Client: The target is a serine aminopeptidase S33 domain-containing protein.

Target sequence: MVKQIMLVLSALILINTAYAAEQNVTLKTEQGELAGSLLMPANKSETVVLIIAGSGPTDRNGNNTQMTNNALKMVAQHFAKDGIASLRYDKRGVAASAPAAIAEQDLRFEHYVNDATGWITYLQQQHGFKRIFVAGHSEGSLVGMMATAKSSSAGFISIAGLGRSGDVVLKEQLASNPAVFEQSEPIIDKLVVGETVDNVNPLLNALFRPSIQPYLMSWIKYDPAKEIKRLSVPVLIVQGTTDIQVKEVDAKALSAAYPKAKLVIIEGMNHVLKDAPKERMANFATYMQPDTPLSESLMPAMTSFIKANESL

Starting minibinder: MTEEEFLKKLEELFMNGFTEGVDEALEMIKEMGFDDELTKKIIEILEKAKKGEATEEEKEQLMAFVYGV

A model of the two together, with the target as the first chain:
């Protein structure tokens, strides 16, 4: 009788400690609830990192329905091993945040910035963290730096973030196909000056369908090199040399715009934060490799930066 | 068969709305001989496109592969 009671109590204690490591959390917004994961280290932490995913239907782990890489999940797990808490969330309209969707024609880049700001406030008020770092991956870098500028954050980390406005980057990416570029450039130029284009060639709908254009305008309006200048906190800029989506020139533009930032260039790291060659097929193959580890130098750089800036 | 030649073929498919050349693209990628999950996904999307069944999301994935967007 006593032995069975003690066995049951021991099992309950083990179950409770396992669930205490990662917690599902929600942020209430005017347009629905956003879902996230708060991952706590084994020891109590006064420091948390808000991890912001990149563009498209990319979930809190860095995945979508077509590609599973787990890059942001692994980043969170490594932070926990280093004694640092993290929160990663599904952007509105994605995965468990699908109920918070805004219709495509009404969605603006500022919705993502406000959501990130809301999560920073949530971490301060609901969980009492003293130091909140913001880490943005890809498009999440611009979201994160703009949210940091509006909040009391301890520091900012740009991970494979653009350093040039979206119109410049889109033109560069499309220039490899002259036929696509010739039709795209006039559309991009109109969007830059706040004008929409109704007569889009249907073959370009993936990029320029009329319903996405208000979002594109809201995004290309912001120059990351100008936005980073609004920060007054420590900044780390991390960029891989085999990233085929975001180039070293973007990281250098951010570094030039904020000279106090620490710039870390990681040899052989790609856009999903893994070691990969420059060749497109082999590089993109890692986007579907959920168990391939992060590039070895990534987490030491980020953890070292956070720990150097934890002083109060 | 080079990766550059395959990417150029995919760009041609985008410009013609996947109405011709899909079989050639399928032969190209199969001849390259990769056996990873990305290659399987690209083949799956091209097989759907041949039947007119590729979704906008699937076409966007091919475009991201070609242009890095």
């Amino acid at each position: 009788m006593v032995k069975q009671i003690m066995l049951v109590l021991s099992a309950l204690i083990l179950i409770n400690t396992a669930y205490a490591a990662e917690q599902n959390v929600t942020l209430k917004t005017e347009q629905g609830e956003l879902a996230g994961s708060l991952l706590m280290p084994a020891n109590k932490s006064e420091t948390v990192v808000l991890i912001i995913a990149g563009s498209g239907p990319t979930d809190r782990n860095g995945n979508n329905t077509q590609m599973t890489n787990n890059a942001l999940k692994m980043v969170a797990q490594h932070f926990a091993k280093d004694g640092i808490a993290s929160l990663r969330y599904d952007k509105r309209g994605v995965a468990a945040s699908a109920p918070a969707a805004i219709a495509e024609q009404d969605l603006r880049f500022e919705h993502y910035v406000n959501d990130a700001t809301g999560w920073i406030t949530y971490l301060q008020q609901q969980h009492g963290f003293k130091r909140i770092f913001v880490a943005g991956h890809s498009e999440g870098s611009l979201v994160g730096m703009m949210a940091t500028a509006k909040s009391s954050s301890a520091g900012f980390i740009s991970i494979a973030g653009l350093g040039r406005s979206g119109d410049v980057v889109l033109k560069e990416q499309l220039a490899s196909n002259p036929a696509v570029f010739e039709q795209s450039e006039p559309i991009i130029d109109k969007l830059v000056v706040g004008e929409t284009v109704d007569n889009v060639n249907p073959l370009l709908n993936a990029l320029f369908r009329p319903s996405i254009q208000p979002y594109l305008m809201s995004w290309i309006k912001y120059d990351p090199a100008k936005e980073i200048k609004r920060l007054s906190v420590p900044v780390l800029i991390v960029q891989g040399t085999t990233d085929i989506q975001v180039k070293e020139v973007d990281a250098k533009a951010l570094s030039a715009a904020y000279p106090k930032a620490k710039l870390v260039i990681i040899e052989g790291m790609n856009h999903v934060l893994k070691d990969a060659p420059k060749e497109r097929m082999a590089n993109f193959a890692t986007y579907m490799q959920p168990d391939t580890p992060l590039s070895e130098s990534l987490m030491p750089a980020m953890t070292s930066f956070i720990k150097a800036n934890e002083s109060l | 068969m080079t990766e550059e030649e395959f990417l150029k073929k995919l760009e041609e498919l985008f410009m013609n709305g996947f109405t011709e050349g899909v079989d050639e693209a399928l032969e190209m990628i199969k001849e390259m001989g990769f056996d990873d999950e990305l290659t399987k996904k690209i083949i799956e999307i091209l097989e759907k496109a041949k039947k007119g069944e590729a979704t906008e999301e699937e076409k966007e994935q091919l475009m991201a592969f070609v242009y890095g967007v």

Consultant: Every structure and binding effect described here is a computed prediction, not a measurement.

Client: What happens with E to L at position 3, F to Y at 14 and F to M at 65?

Consultant: In the binder's first helix, E3 lies against target E279, R280 and M281, hydrogen bonding to the backbone of the latter two, while F14 grazes target L203. F65, in helix 4, rests on target R280, M281 and F284. This candidate comes out behind in the prediction, with no reliable placement. Two mutations disturb the same patch, but neither can be singled out.

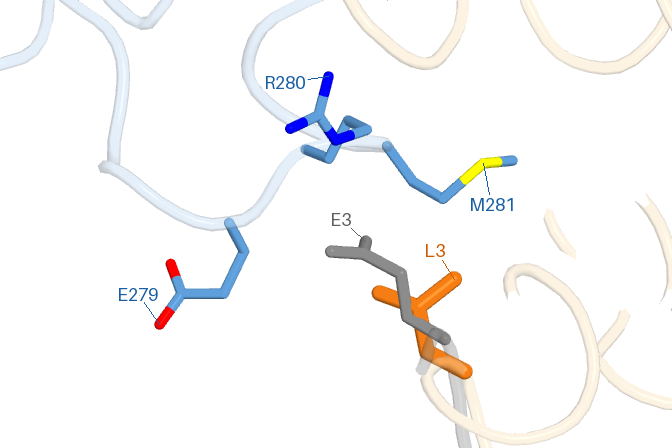
E to L at position 3, overlaid on the earlier pose near E279, R280 and M281, with the old side chain gray, the new orange and target residues blue. The close-ups each come from a single predicted structure, whose polar contacts are dashed; the discussion ignores those that don't recur across predictions.

Client: And M to F at position 63?

Consultant: M63, in helix 4, contacts target A206 and L207. The candidate is favored by the calculation and becomes the best design so far. F63 keeps L207 and reaches target L174, so a broad ring probably covers these leucines better.

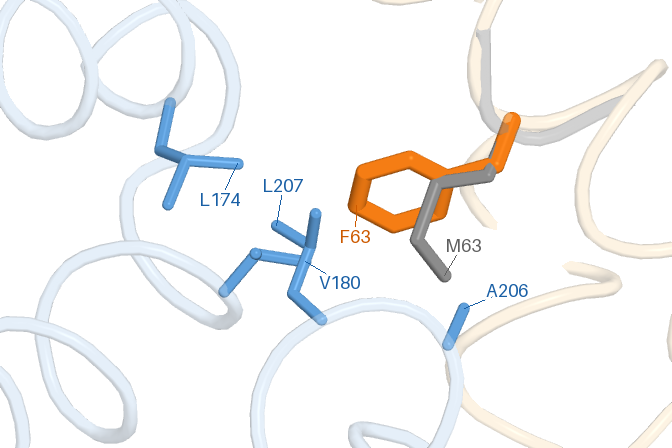
M to F at position 63, with target L174, V180, A206 and L207.

Client: What about E to G at position 3, L to Y at 38 and Y to R at 67?

Consultant: E3 holds the target's R280 backbone, and L38, in helix 3, meets target F284, A285 and M288. Y67, in helix 4, lies on target L174, N177 and V180 and hydrogen bonds to N177. This candidate is far less likely to bind, by the model, and has no trustworthy pose. Losing E3's hydrogen bonds or putting charge on a greasy patch could explain it.

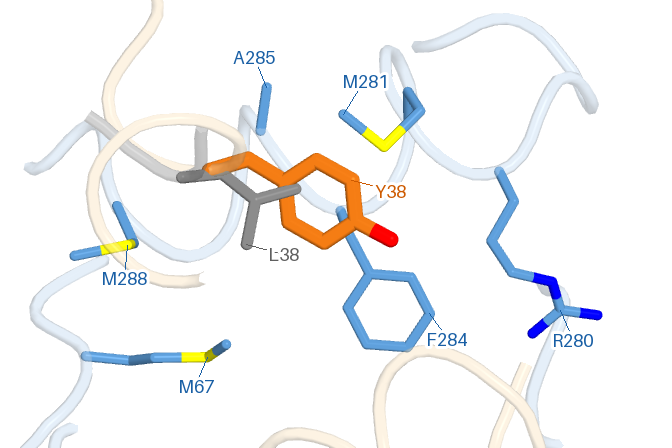
L to Y at position 38, overlaid on the earlier pose near target F284, A285 and M288.

Client: Suppose we take D to M at position 36, G to T at 68 and V to S at 69?

Consultant: These are binder loop residues. D36 touches target A285, G68 brushes Q173, Q245 and R280, and V69 sits on Q173 and L207. The calculation strongly disfavors the candidate and cannot place it confidently. Serine may be too small and polar for L207, though the mutations are not separated.

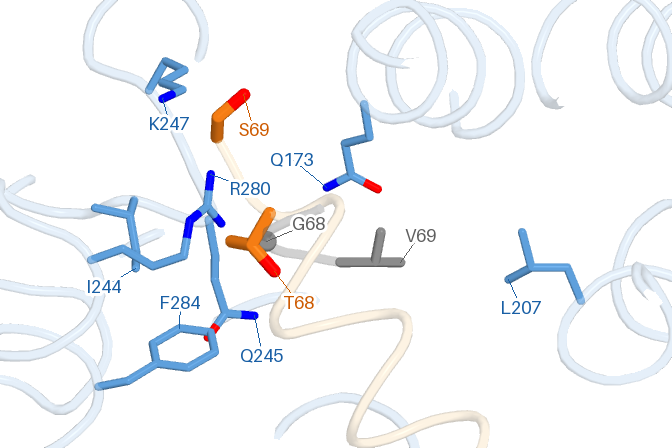
G to T at position 68 and V to S at 69, with target Q173, L207, Q245 and R280.

Client: How about E to Y at position 37, T to M at 39 and Y to H at 67?

Consultant: In helix 3, E37 contacts target M288 and T39 skims M281, while Y67 covers the target's L174 patch. The candidate falls far behind in the prediction, without a dependable pose. Histidine may be too polar for that patch, but either other mutation could contribute.

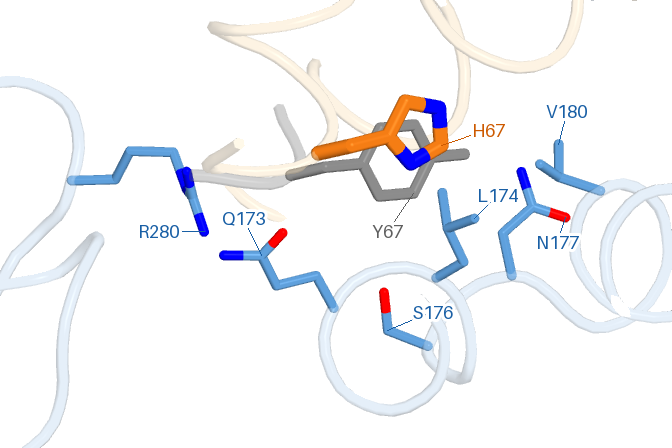
Y to H at position 67, with target L174, N177 and V180.

Client: What of F to L at position 14, E to D at 60 and F to Y at 65?

Consultant: F14 hardly reaches target L203, and F65 lies on R280, M281 and F284. E60, in helix 4, touches target A206 and forms a salt bridge with R209. By the model, this candidate is less likely to bind. L14 and Y65 keep the old contacts, but the shorter D60 loses the salt bridge, a plausible cause. Binder F63 also slips off target L174.

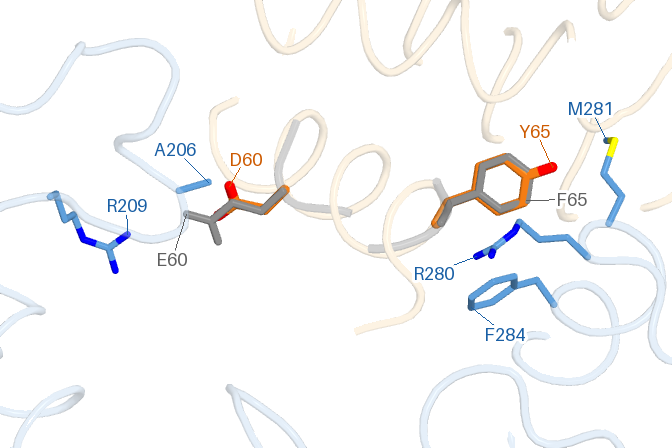
F to Y at position 65 and E to D at 60, with target A206, R209, R280 and F284.

Client: And E to T at position 3, F to L at 14 and V to A at 69?

Consultant: E3 bonds to the target backbone at R280 and M281, F14 grazes L203, and V69 meets Q173 and L207. The candidate is heavily disfavored by the calculation, with no credible placement. L14 allowed a pose before, so suspicion falls on the shortened side chains at 3 and 69.

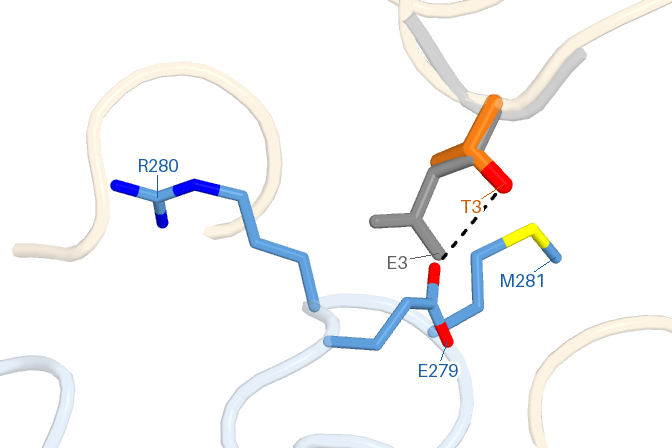
E to T at position 3, with target E279, R280 and M281.

Client: What does L to Y at position 38 do alone?

Consultant: L38 rests on target F284, A285 and M288. This candidate comes out far ahead in the prediction and is now the best design so far. Y38 keeps F284 and M288 and adds target M67 and Y287, apparently filling an aromatic and methionine-rich surface more fully. The earlier setback that included it probably came from the accompanying mutations.

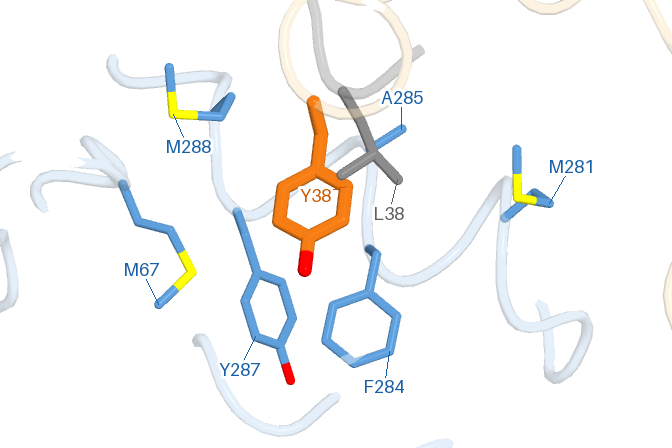
L to Y at position 38, with target M67, F284, Y287 and M288.

Client: How does E to R at position 58 fare?

Consultant: E58, in helix 4, only brushes target Q66. The calculation disfavors the candidate. R58 now lies against Q66, while binder V69 loses target L207. That distant loss may matter, but the contacts give no clear explanation.

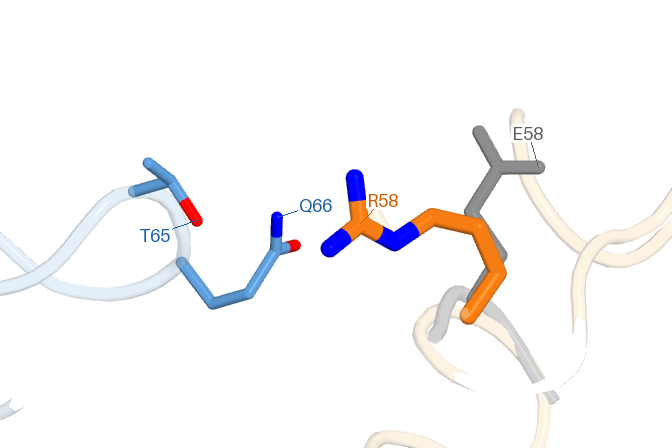
E to R at position 58, with target T65 and Q66.

Client: And Y to F at position 67?

Consultant: Y67 covers target L174, N177 and V180, with a hydrogen bond to N177. The candidate comes out about level in the prediction and is not adopted. F67 keeps the packing without that bond, and binder V69 gains a backbone hydrogen bond to target Q245. The ring seems to matter more than the hydroxyl.

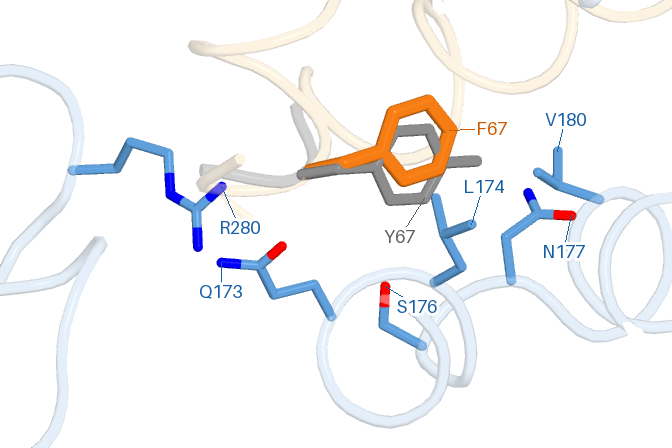
Y to F at position 67, with target L174, N177 and V180.

Client: What if Y to F at position 67 accompanies K to S at 41 and E to D at 58?

Consultant: Y67 sits as before, K41 in helix 3 touches target Q66 and M288, and E58 skims Q66. This candidate is more likely to bind, by the model, and all three mutations enter the best design so far. S41 makes no lasting contact, D58 hydrogen bonds to Q66, and F67 keeps its packing. Since F67 alone was neutral, the gain may arise around Q66.

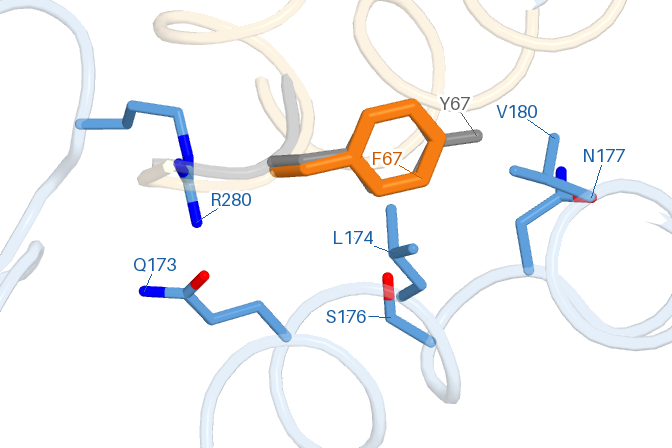
Y to F at position 67, with target Q173, L174, N177 and V180.

Client: What about F to I at position 14, Q to F at 61 and G to M at 68?

Consultant: F14 grazes target L203, Q61 in helix 4 contacts Q66, and G68's backbone hydrogen bonds to Q173. The calculation rates the candidate about the same, so it is not kept. I14 stays peripheral, F61 adds target M67, and M68 reaches I244, R280 and F284. Why the extra contact brings no gain is unclear.

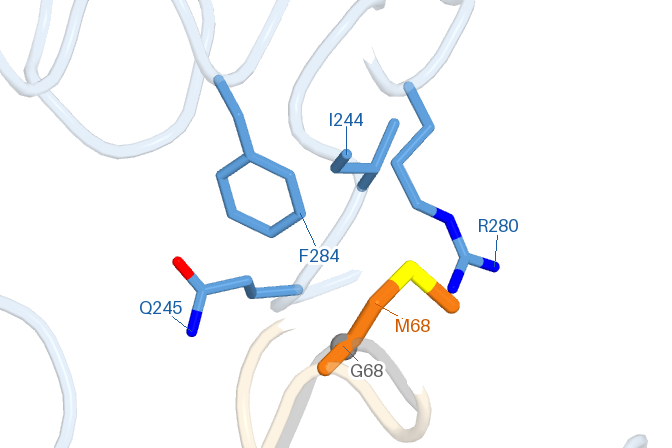
G to M at position 68, with target I244, Q245, R280 and F284.

Client: And F to I at position 14, G to A at 68 and V to I at 69?

Consultant: F14 and G68 sit as just described, and V69 lies on target Q173 and L207. The candidate comes out ahead in the prediction, becoming the best design so far. I14 remains marginal, A68 adds target I244, and I69 keeps valine's contacts and gains a backbone hydrogen bond to Q245. A snugger binder tail is a reasonable inference, though no mutation is isolated.

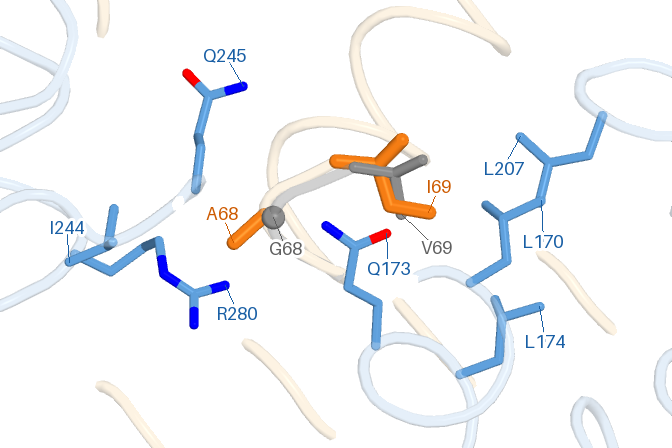
V to I at position 69 and G to A at 68, with target Q173, L207, I244 and Q245.

Client: What follows from I to R at position 69?

Consultant: I69 contacts target Q173 and L207 and bonds to Q245 through its backbone. The model makes this candidate less likely to bind. R69 retains L207 and the bond but loses Q173, suggesting that a compact hydrophobic side chain fits better.

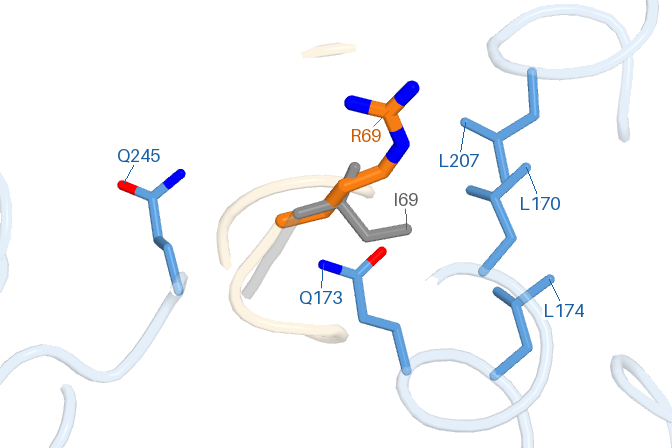
I to R at position 69, with target Q173, L207 and Q245.

Client: How about E to R at position 11, V to E at 66 and A to V at 68?

Consultant: E11, in helix 1, hydrogen bonds to target N177. The backbones of binder V66 and A68 bond to target R280 and Q173 respectively, and A68 touches I244. The candidate lands far behind in the prediction, with no convincing pose. The charge changes may hurt, and valine at 68 branches near the backbone, as threonine did, which could crowd the tail.

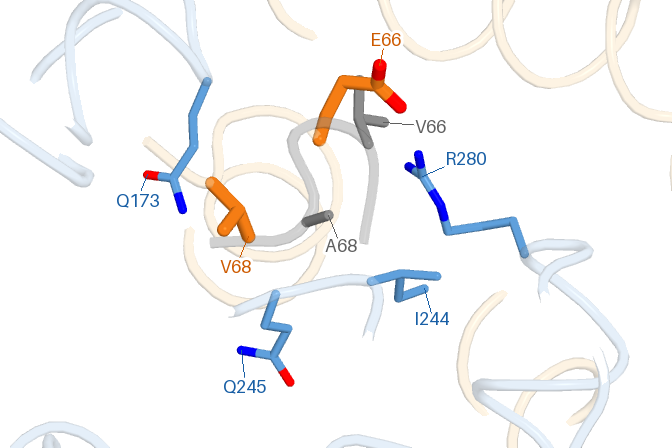
A to V at position 68 and V to E at 66, overlaid on the earlier pose near target Q173, I244 and R280.

Client: And M to R at position 32?

Consultant: M32, in helix 2, scarcely touches target M281. The candidate is disfavored by the calculation. R32 now presses on M281 while binder E3 loses its packing there, so arginine may displace a more useful contact.

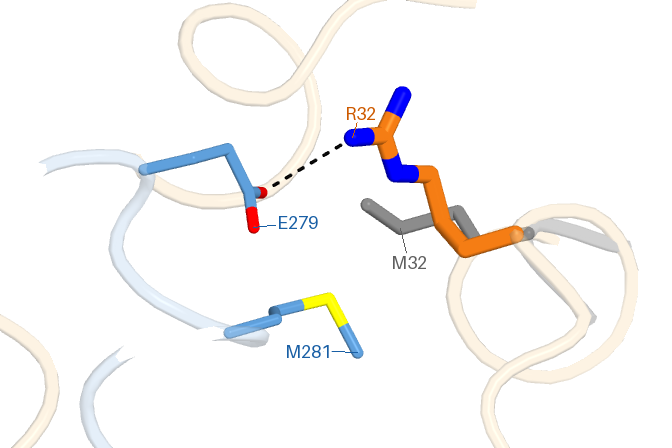
M to R at position 32, with target E279 and M281.

Client: What about D to M at position 58?

Consultant: D58 by now only brushes target Q66. The candidate is about as likely to bind, by the model, and is not adopted. M58 has no stable target contact, suggesting that aspartate contributes little here.

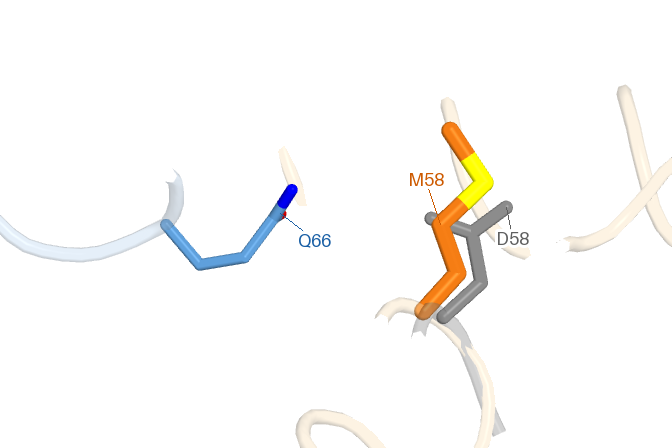
D to M at position 58, with target Q66.

Client: Which design is best overall?

Consultant: The one carrying I14, Y38, S41, D58, F63, F67, A68 and I69. It comes out far ahead of the start in the prediction, with a confidently modelled interface.

Its sequence: MTEEEFLKKLEELIMNGFTEGVDEALEMIKEMGFDDEYTKSIIEILEKAKKGEATEEDKEQLFAFVFAI

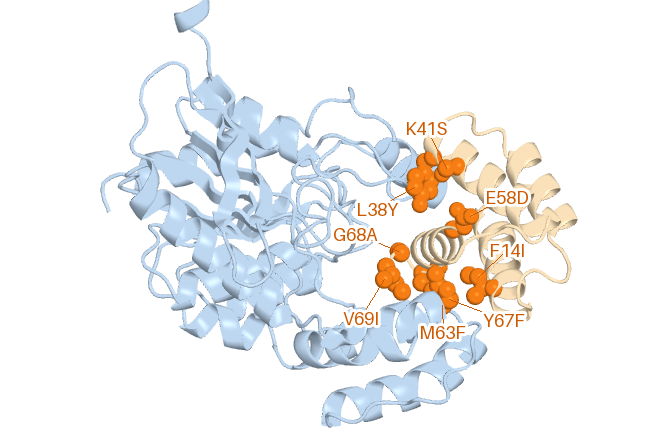
The final complex, with the target pale blue, the binder pale orange and side chains that differ from the start as orange spheres.

Client: What does this target want from a binder?

Consultant: The predictions most clearly favor aromatic rings on its hydrophobic patches: binder Y38 against target F284, Y287 and M288, and F63 against L174 and L207. Position 67 takes phenylalanine or tyrosine over target L174 and V180. The tail seems to suit alanine at 68 and isoleucine at 69, whose backbones bond to target Q173 and Q245.

The favored designs also keep binder E3 and F65 at target R280 and M281, E11 at N177, and E60 at R209, although these were only changed in combinations. The predictions argue against arginine at binder positions 32, 58 and 69. More tentatively, they discourage histidine or arginine at 67, threonine or valine at 68, and shorter side chains at 3, 60 and 69.